How can a small protein grip a surface that is partly greasy and partly charged? This site on an HNH endonuclease from the Terrabacteria group sets an aromatic-rich loop beside arginines, so a binder must cover nonpolar side chains without stranding charges away from water. All structures and binding outcomes here come from computation, and none has been measured.

Target: MLRRDTSARFEKDGFWVFSRYRFFAGGLQSDRGWSMAAARSVLRRQQETPVPLMTDGSRRRCWWMFRDEFYWEDESLSEIEIKALLLERLAQRERRIKRAVALMEQTEALGAAPVRPPIPEDVRLFVWRRDGGRCVRCGGNQLLEFDHVIPVSQGGATTARNLQLLCQACNREKGASLA

Starting design, a 73-residue minibinder: SMSLAQKAENLRDFLHDLRRSPEYDEIIDELIAGAERMGQAEIVRLLRRAKRTGPGDDEAFRRLFDAFMRFAQ

This is the structural model for those sequences.
């Protein structure tokens, strides 16, 4: 089993030049600390390859850091195996996001009567990923809309820079504030 | 809270890593800025010496260690 651990943290402990990094997972804390240089190496390396941080021998779990996320596994997986599994999951997530955006466009087309220029698919995908599939205002993930920060009626461009995800409620509230 | 002995160990490791760092000048500049914000004139002077003379100045680093430990108390 290889699972994401949202409770895990790799954090600086102490003050200024007296600091070290430590790893935490739920109620567990690593016996090991990392010097600032060792931690910097971990933080750099984990962008490219999974880095092991802690092993809990009693549960045979090993924790890894990869692309700013934490994972545990209990199958004694190698670094290469973990990297392959995580990259496959990221690719599947990308395909799901692309499908979700396409379905949202299809739903808008089925209910649409107003004439307005569509937002290009590559722009929609970029904005969706940038905003994490959540409303930038409240963090909600339901009834999401692509919102022009500067309205088209006021000369706002349909560019990623001028677009954001807002839920219907937050978008309605913004419109009332601007009106 | 972190003991004085633990602070000394962490500081020793920090200075050891700093002296071997390819980013020596950049890290020293960050430390100078921090020491200035905290009003630590002695530490600022020692850091400026260490930047000028380089990571091989054992005396500068001995004085830095002592000054940092006085700050830690």
């Amino acid at each position: 089993m290889l699972r994401r651990d949202t409770s895990a943290r790799f954090e600086k402990d102490g003050f200024w030049v007296f600091s070290r990094y430590r790893f935490f997972a739920g109620g567990l804390q690593s016996d090991r600390g990392w010097s600032m240089a060792a931690a910097r190496s971990v933080l750099r390396r984990q962008q490219e390859t999974p880095v092991p941080l802690m092993t809990d021998g009693s549960r045979r779990r090993c924790w890894w850091m990869f692309r700013d996320e934490f994972y545990w596994e209990d199958e004694s997986l190698s670094e290469i195996e973990i990297k392959a599994l995580l990259l496959e999951r990221l690719a599947q997530r990308e395909r799901r996001i692309k499908r979700a955006v396409a379905l949202m466009e299809q739903t808008e087309a089925l209910g649409a009567a107003p004439v307005r220029p569509p937002i290009p698919e590559d722009v929609r995908l970029f904005v969706w990923r940038r905003d994490g599939g959540r409303c930038v205002r409240c963090g909600g993930n339901q009834l999401l809309e692509f919102d022009h920060v500067i309205p088209v009626s006021q000369g706002g461009a349909t560019t990623a820079r001028n677009l954001q995800l807002l839920c219907q409620a937050c978008n309605r509230e913004k419109g009332a504030s601007l009106a | 809270s972190m003991s004085l002995a633990q602070k000394a160990e962490n500081l020793r490791d920090f200075l050891h890593d700093l002296r071997r760092s390819p980013e020596y000048d950049e890290i020293i500049d960050e430390l100078i800025a921090g020491a200035e914000r905290m009003g630590q004139a002695e530490i600022v002077r020692l850091l400026r010496r260490a930047k000028r003379t380089g990571p091989g100045d054992d005396e500068a680093f001995r004085r830095l260690f002592d000054a940092f430990m006085r700050f830690a108390q």

Each variant is made from the best design so far and compared with it. Mutations always belong to the binder.

Problem: Loop residue Glu23 forms a salt bridge with target Arg40, and Phe68 in helix 4 packs against target Trp16 and Val17. What do Glu23Pro and Phe68Leu do together?

Solution: The variant ranks about the same and is not kept. Pro23 loses the bridge, while Leu68 retains both partners. Leucine seems an adequate nonpolar substitute, though the two effects could offset each other.

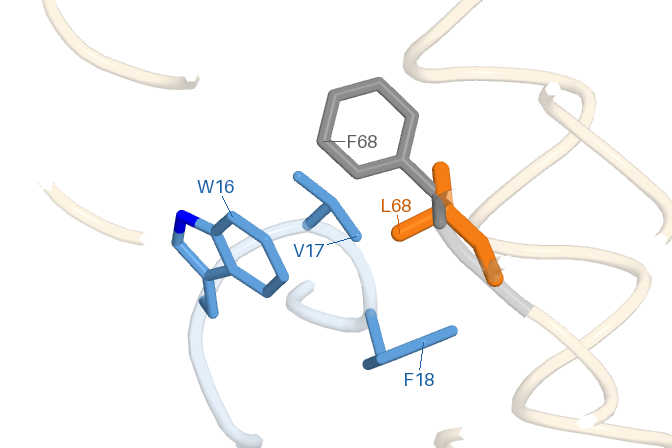
Phe68Leu beside target Trp16, Val17 and Phe18, with the old side chain gray, the new one orange and the target's residues blue. These views use one predicted model apiece and draw its polar contacts as dashes; some don't hold up in repeat predictions, and the text doesn't count them.

Problem: In helix 4, Asp66 has no steady target contact, and Phe71 rests on target Phe15, Trp16 and Phe18. How do Asp66Glu and Phe71Met fare?

Solution: They are predicted to improve binding, and both carry forward. Glu66 stays off the target, and Met71 keeps Trp16 and Phe18. Binder Phe14 gains target Ala37, and binder Glu23 gains target Arg44. Flexible methionine may let the binder settle differently, but neither mutation is tested alone.

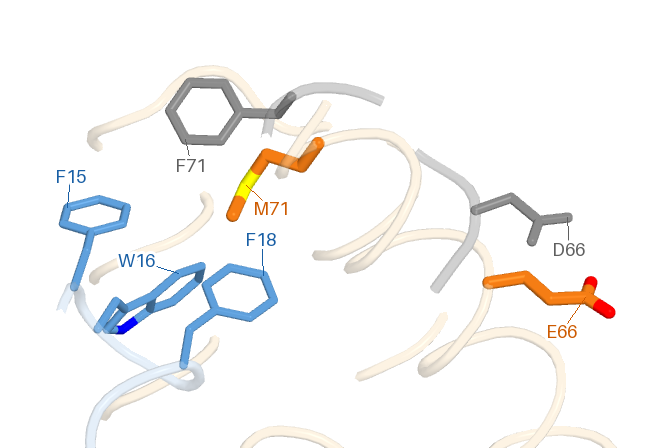
Phe71Met and Asp66Glu, with target Phe15, Trp16 and Phe18.

Problem: Phe14 in helix 1 lies against target Val17, Met36 and Ala37. What does the added hydroxyl of Phe14Tyr do?

Solution: The variant ranks worse. Tyr14 loses Ala37, which binder Asp17 picks up, and salt bridges from binder Glu23 to target Arg44 and binder Glu26 to target Arg40 disappear. The hydroxyl probably suits this nonpolar patch poorly and shifts the binder.

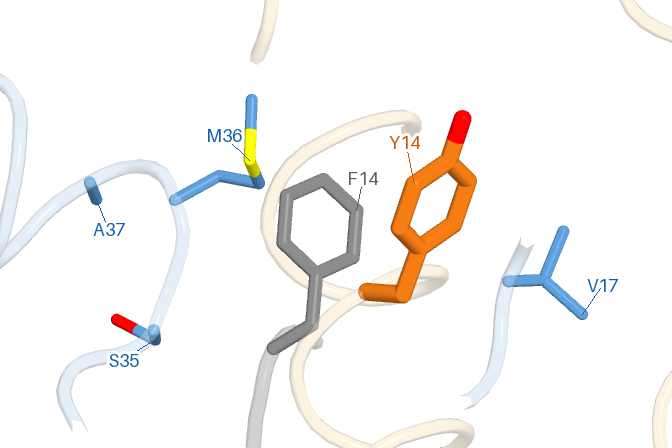
Phe14Tyr among target Val17, Ser35, Met36 and Ala37.

Problem: Glu23 now pairs with target Arg40 and Arg44. What follows from Glu23Asn?

Solution: Predicted binding is impaired. Asn23 holds no steady contact, binder Phe14 leaves target Met36 and Ala37, and binder Glu26 loses Arg40. A shorter, neutral amide cannot form salt bridges, which seem to matter more now than when proline was tried in the starting design.

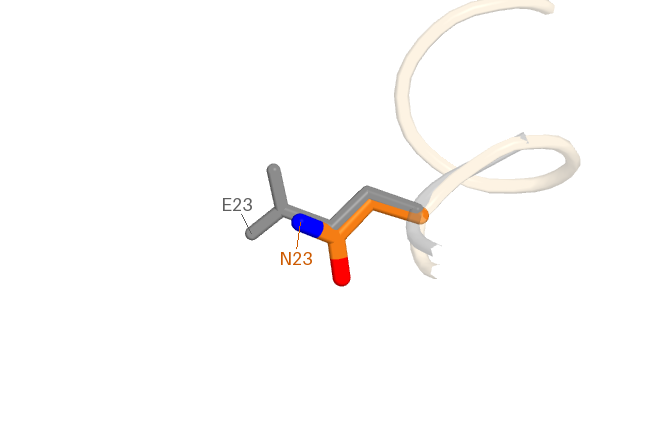
Glu23Asn, with the old binder laid onto the new pose and no target residue near enough to draw.

Problem: Loop residue Met2 grazes target Asp13, Gly14 and Phe18, while Glu23 bridges to target Arg40 and Arg44. What about Met2Glu with Glu23Asp?

Solution: The pair is predicted to destabilize the complex. Glu2 brings a like charge near target Asp13, Asp23 has no steady partner, and binder Phe14 again loses target Met36 and Ala37. Repulsion, shorter reach or both could be responsible.

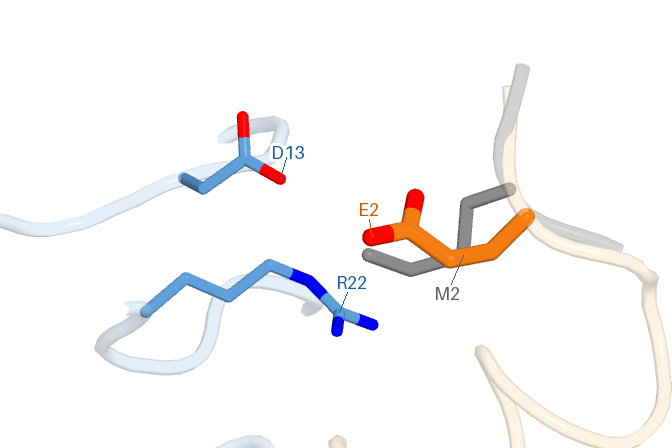
Met2Glu near target Asp13 and Arg22, with the old binder laid onto the new pose.

Problem: Phe14 covers target Val17, Met36 and Ala37, and Glu30 in helix 2 pairs with target Arg40. How does Phe14Tyr do alongside Glu30Lys?

Solution: This combination ranks worse. Tyr14 again lacks Ala37, Lys30 finds no steady partner, and binder Glu23 loses its salt bridges. Lysine is a poor electrostatic match for arginine, but Phe14Tyr is unfavorable alone, so the charge reversal's share is unclear.

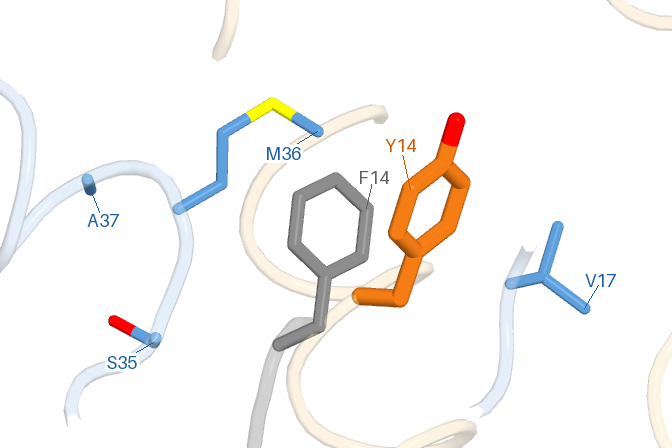
Phe14Tyr with target Val17, Ser35, Met36 and Ala37.

Problem: Phe68 sits against target Trp16, Val17 and Phe18. What is the effect of Phe68Tyr?

Solution: The variant ranks far worse, and the binder cannot be placed reliably. Since leucine was tolerated earlier, the likely trouble is a hydroxyl crowded into a greasy space without a hydrogen-bond partner.

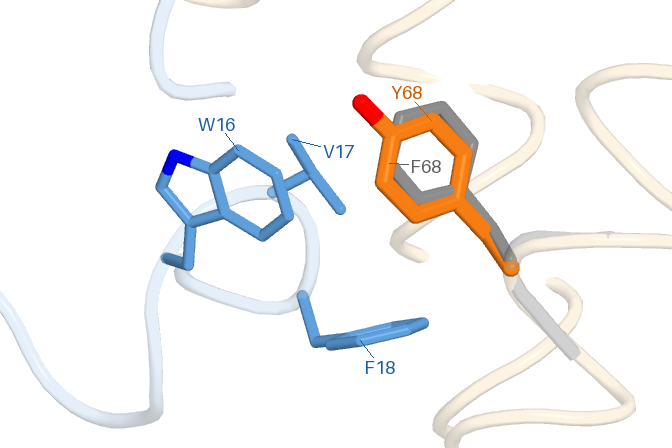
Phe68Tyr beside target Trp16, Val17 and Phe18, with the variant laid onto the earlier design's pose.

Problem: Asp17 in helix 1 hydrogen-bonds to target Ser35. What happens with Asp17Arg?

Solution: It is predicted to impair binding severely, leaving no trustworthy model of the complex. Arginine is probably too long for this spot, and it replaces a hydrogen-bond acceptor with a positively charged donor.

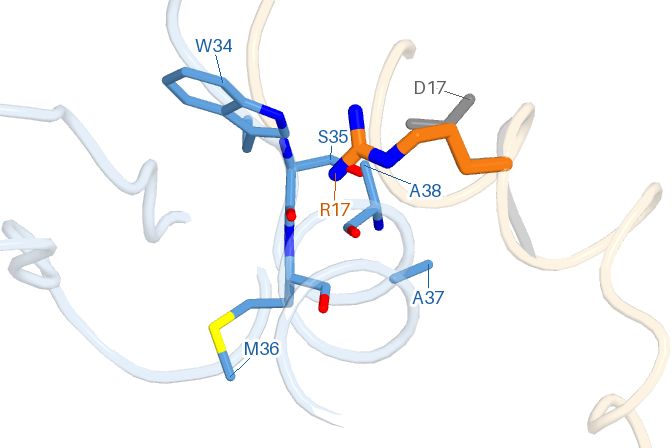
Asp17Arg by target Trp34, Ser35, Met36, Ala37 and Ala38, with the variant laid onto the earlier design's pose.

Problem: Glu23 bridges to target Arg40 and Arg44 and also leans on the latter. How does Glu23Asp perform alone?

Solution: It ranks worse. Asp23 keeps the salt bridge to Arg44 but loses the packing and the link to Arg40. The charge is unchanged, so glutamate's extra reach appears to count.

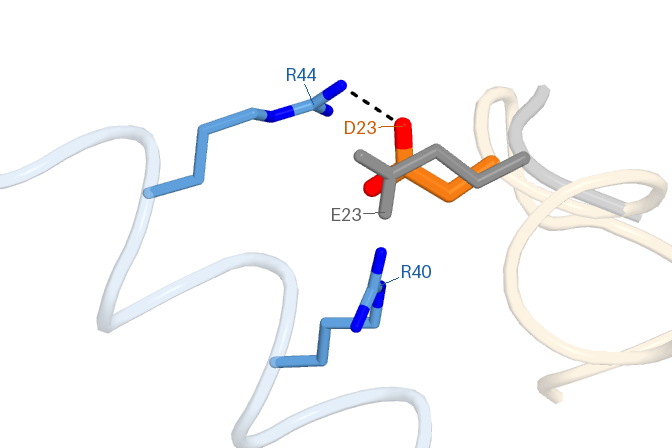
Glu23Asp with target Arg40 and Arg44.

Problem: Ile27 in helix 2 packs against target Arg40. What does Ile27Glu bring?

Solution: The modelled complex is destabilized. Glu27 makes no steady contact, binder Glu23 loses Arg40, and binder Phe14 loses target Met36 and Ala37. Arginine's hydrocarbon stem may need nonpolar support here, and another carboxylate may repel the binder's nearby glutamates.

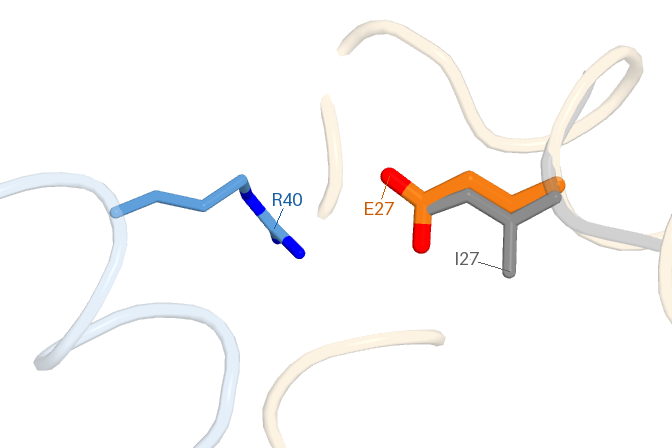
Ile27Glu near target Arg40, with the old binder laid onto the new pose.

Problem: His16 in helix 1 has no steady contact with the target. What comes of His16Tyr?

Solution: The variant ranks better and becomes the best design so far. Tyr16 also stays clear of the target, so contacts do not explain the gain.

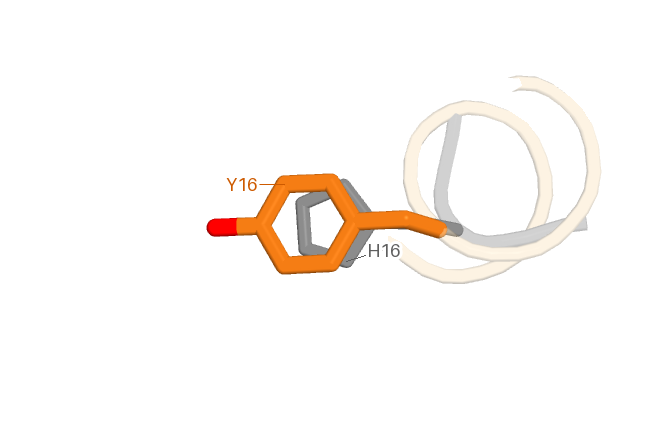
His16Tyr, with no target residue near enough to draw.

Problem: Glu26 in helix 2 now pairs with target Arg40 and Arg44, and Ala72 in helix 4 touches target Phe18. How do Glu26Ile and Ala72Val fare?

Solution: Together they are predicted to impair binding. Ile26 only brushes Arg40. Val72 still meets Phe18, but binder Met71 loses it, and binder Met2 leaves target Asp13. Lost charge pairing or crowding by valine could each contribute.

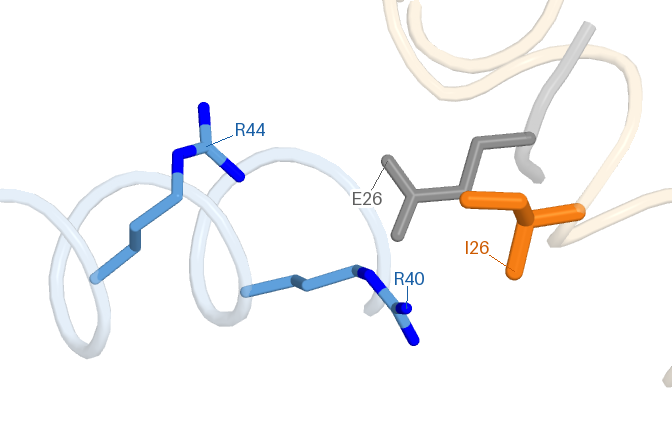
Glu26Ile beside target Arg40 and Arg44.

Problem: Asn10 in helix 1 packs on target Phe18 and Arg20, hydrogen-bonding to Arg20 and the Phe18 backbone, while Asp17 bonds to target Ser35. What do Asn10Tyr and Asp17Leu do?

Solution: The variant ranks far worse, with no dependable binding pose. Tyrosine likely cannot reproduce the compact amide's bonds, and leucine's side chain can form none. Their separate costs are unknown.

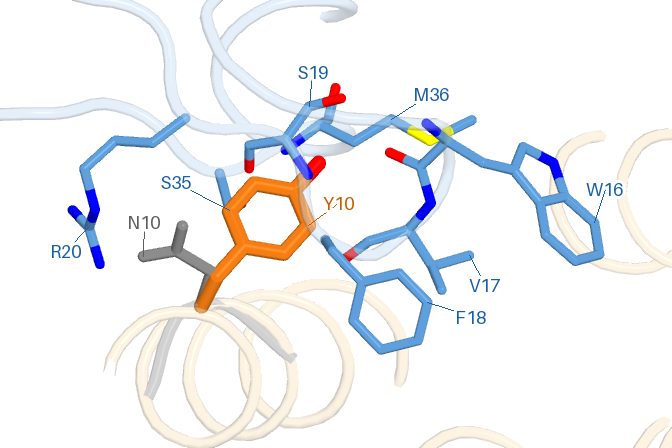
Asn10Tyr amid target Trp16, Val17, Phe18, Ser19, Arg20, Ser35 and Met36, with the variant laid onto the earlier design's pose.

Problem: In helix 4, Asp58 has no steady target contact, and Met69 just grazes target Phe18. What results from Asp58Glu with Met69Glu?

Solution: The pair is predicted to stabilize the complex, and both are kept. Neither glutamate contacts the target steadily, so the interface offers no explanation. Glutamate favors helices more than aspartate and suits water better than methionine, so the benefit may lie within the binder.

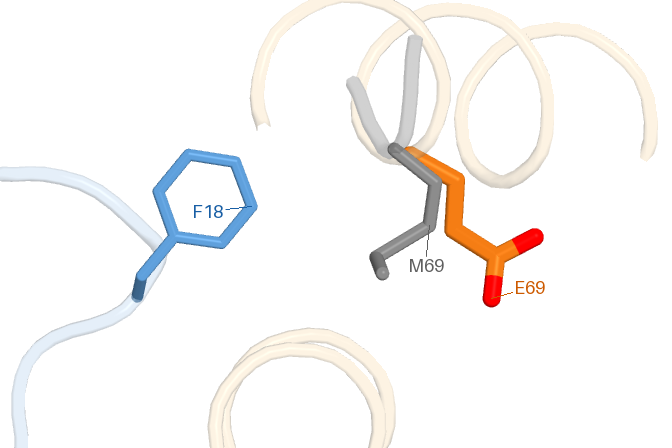
Met69Glu near target Phe18.

Problem: Leu11 in helix 1 packs against target Val17 and Phe18. What does Leu11Lys do?

Solution: Predicted binding suffers greatly, and no credible pose emerges. The likely cause is the cost of burying a charge between nonpolar side chains.

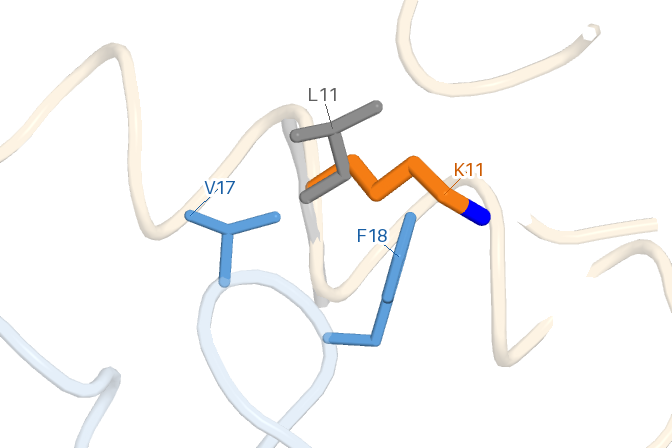
Leu11Lys by target Val17 and Phe18, with the variant laid onto the earlier design's pose.

The overall best design carries His16Tyr, Asp58Glu, Asp66Glu, Met69Glu and Phe71Met. It ranks far better than the start, and its interface is predicted with confidence.

Final design: SMSLAQKAENLRDFLYDLRRSPEYDEIIDELIAGAERMGQAEIVRLLRRAKRTGPGDEEAFRRLFEAFERMAQ

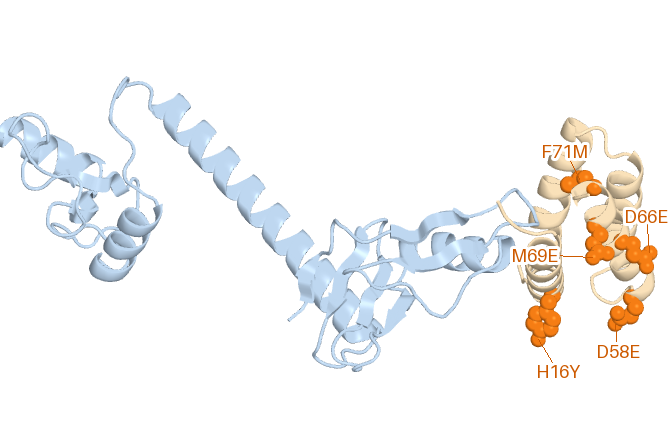
The final complex, with the target pale blue, the binder pale orange and side chains that differ from the start as orange spheres.

What does this target want from a binder? The predictions favor a nonpolar cover for its loop from Phe15 to Phe18, supplied by binder Leu11, Phe14, Leu31, Met38, Phe68, Met71 and Ala72, with Phe14 also reaching target Met36 and Ala37. They disfavor a charge at binder position 11 and a tyrosine hydroxyl at 14 or 68.

Beside that core, they favor compact hydrogen-bonding side chains: binder Asn10 for target Arg20 and the Phe18 backbone, and binder Asp17 for target Ser35. Bulkier replacements there appear best avoided. Binder Asp13 adds a salt bridge to Arg20.

For target Arg40 and Arg44, the predictions favor the charge and reach of glutamate at binder position 23, supported by Glu26 and Glu30, with nonpolar Ile27 against Arg40. Shortening Glu23 or adding an acid at 27 is disfavored. Positions away from the interface also deserve attention, since most of the retained mutations make no steady contact with the target.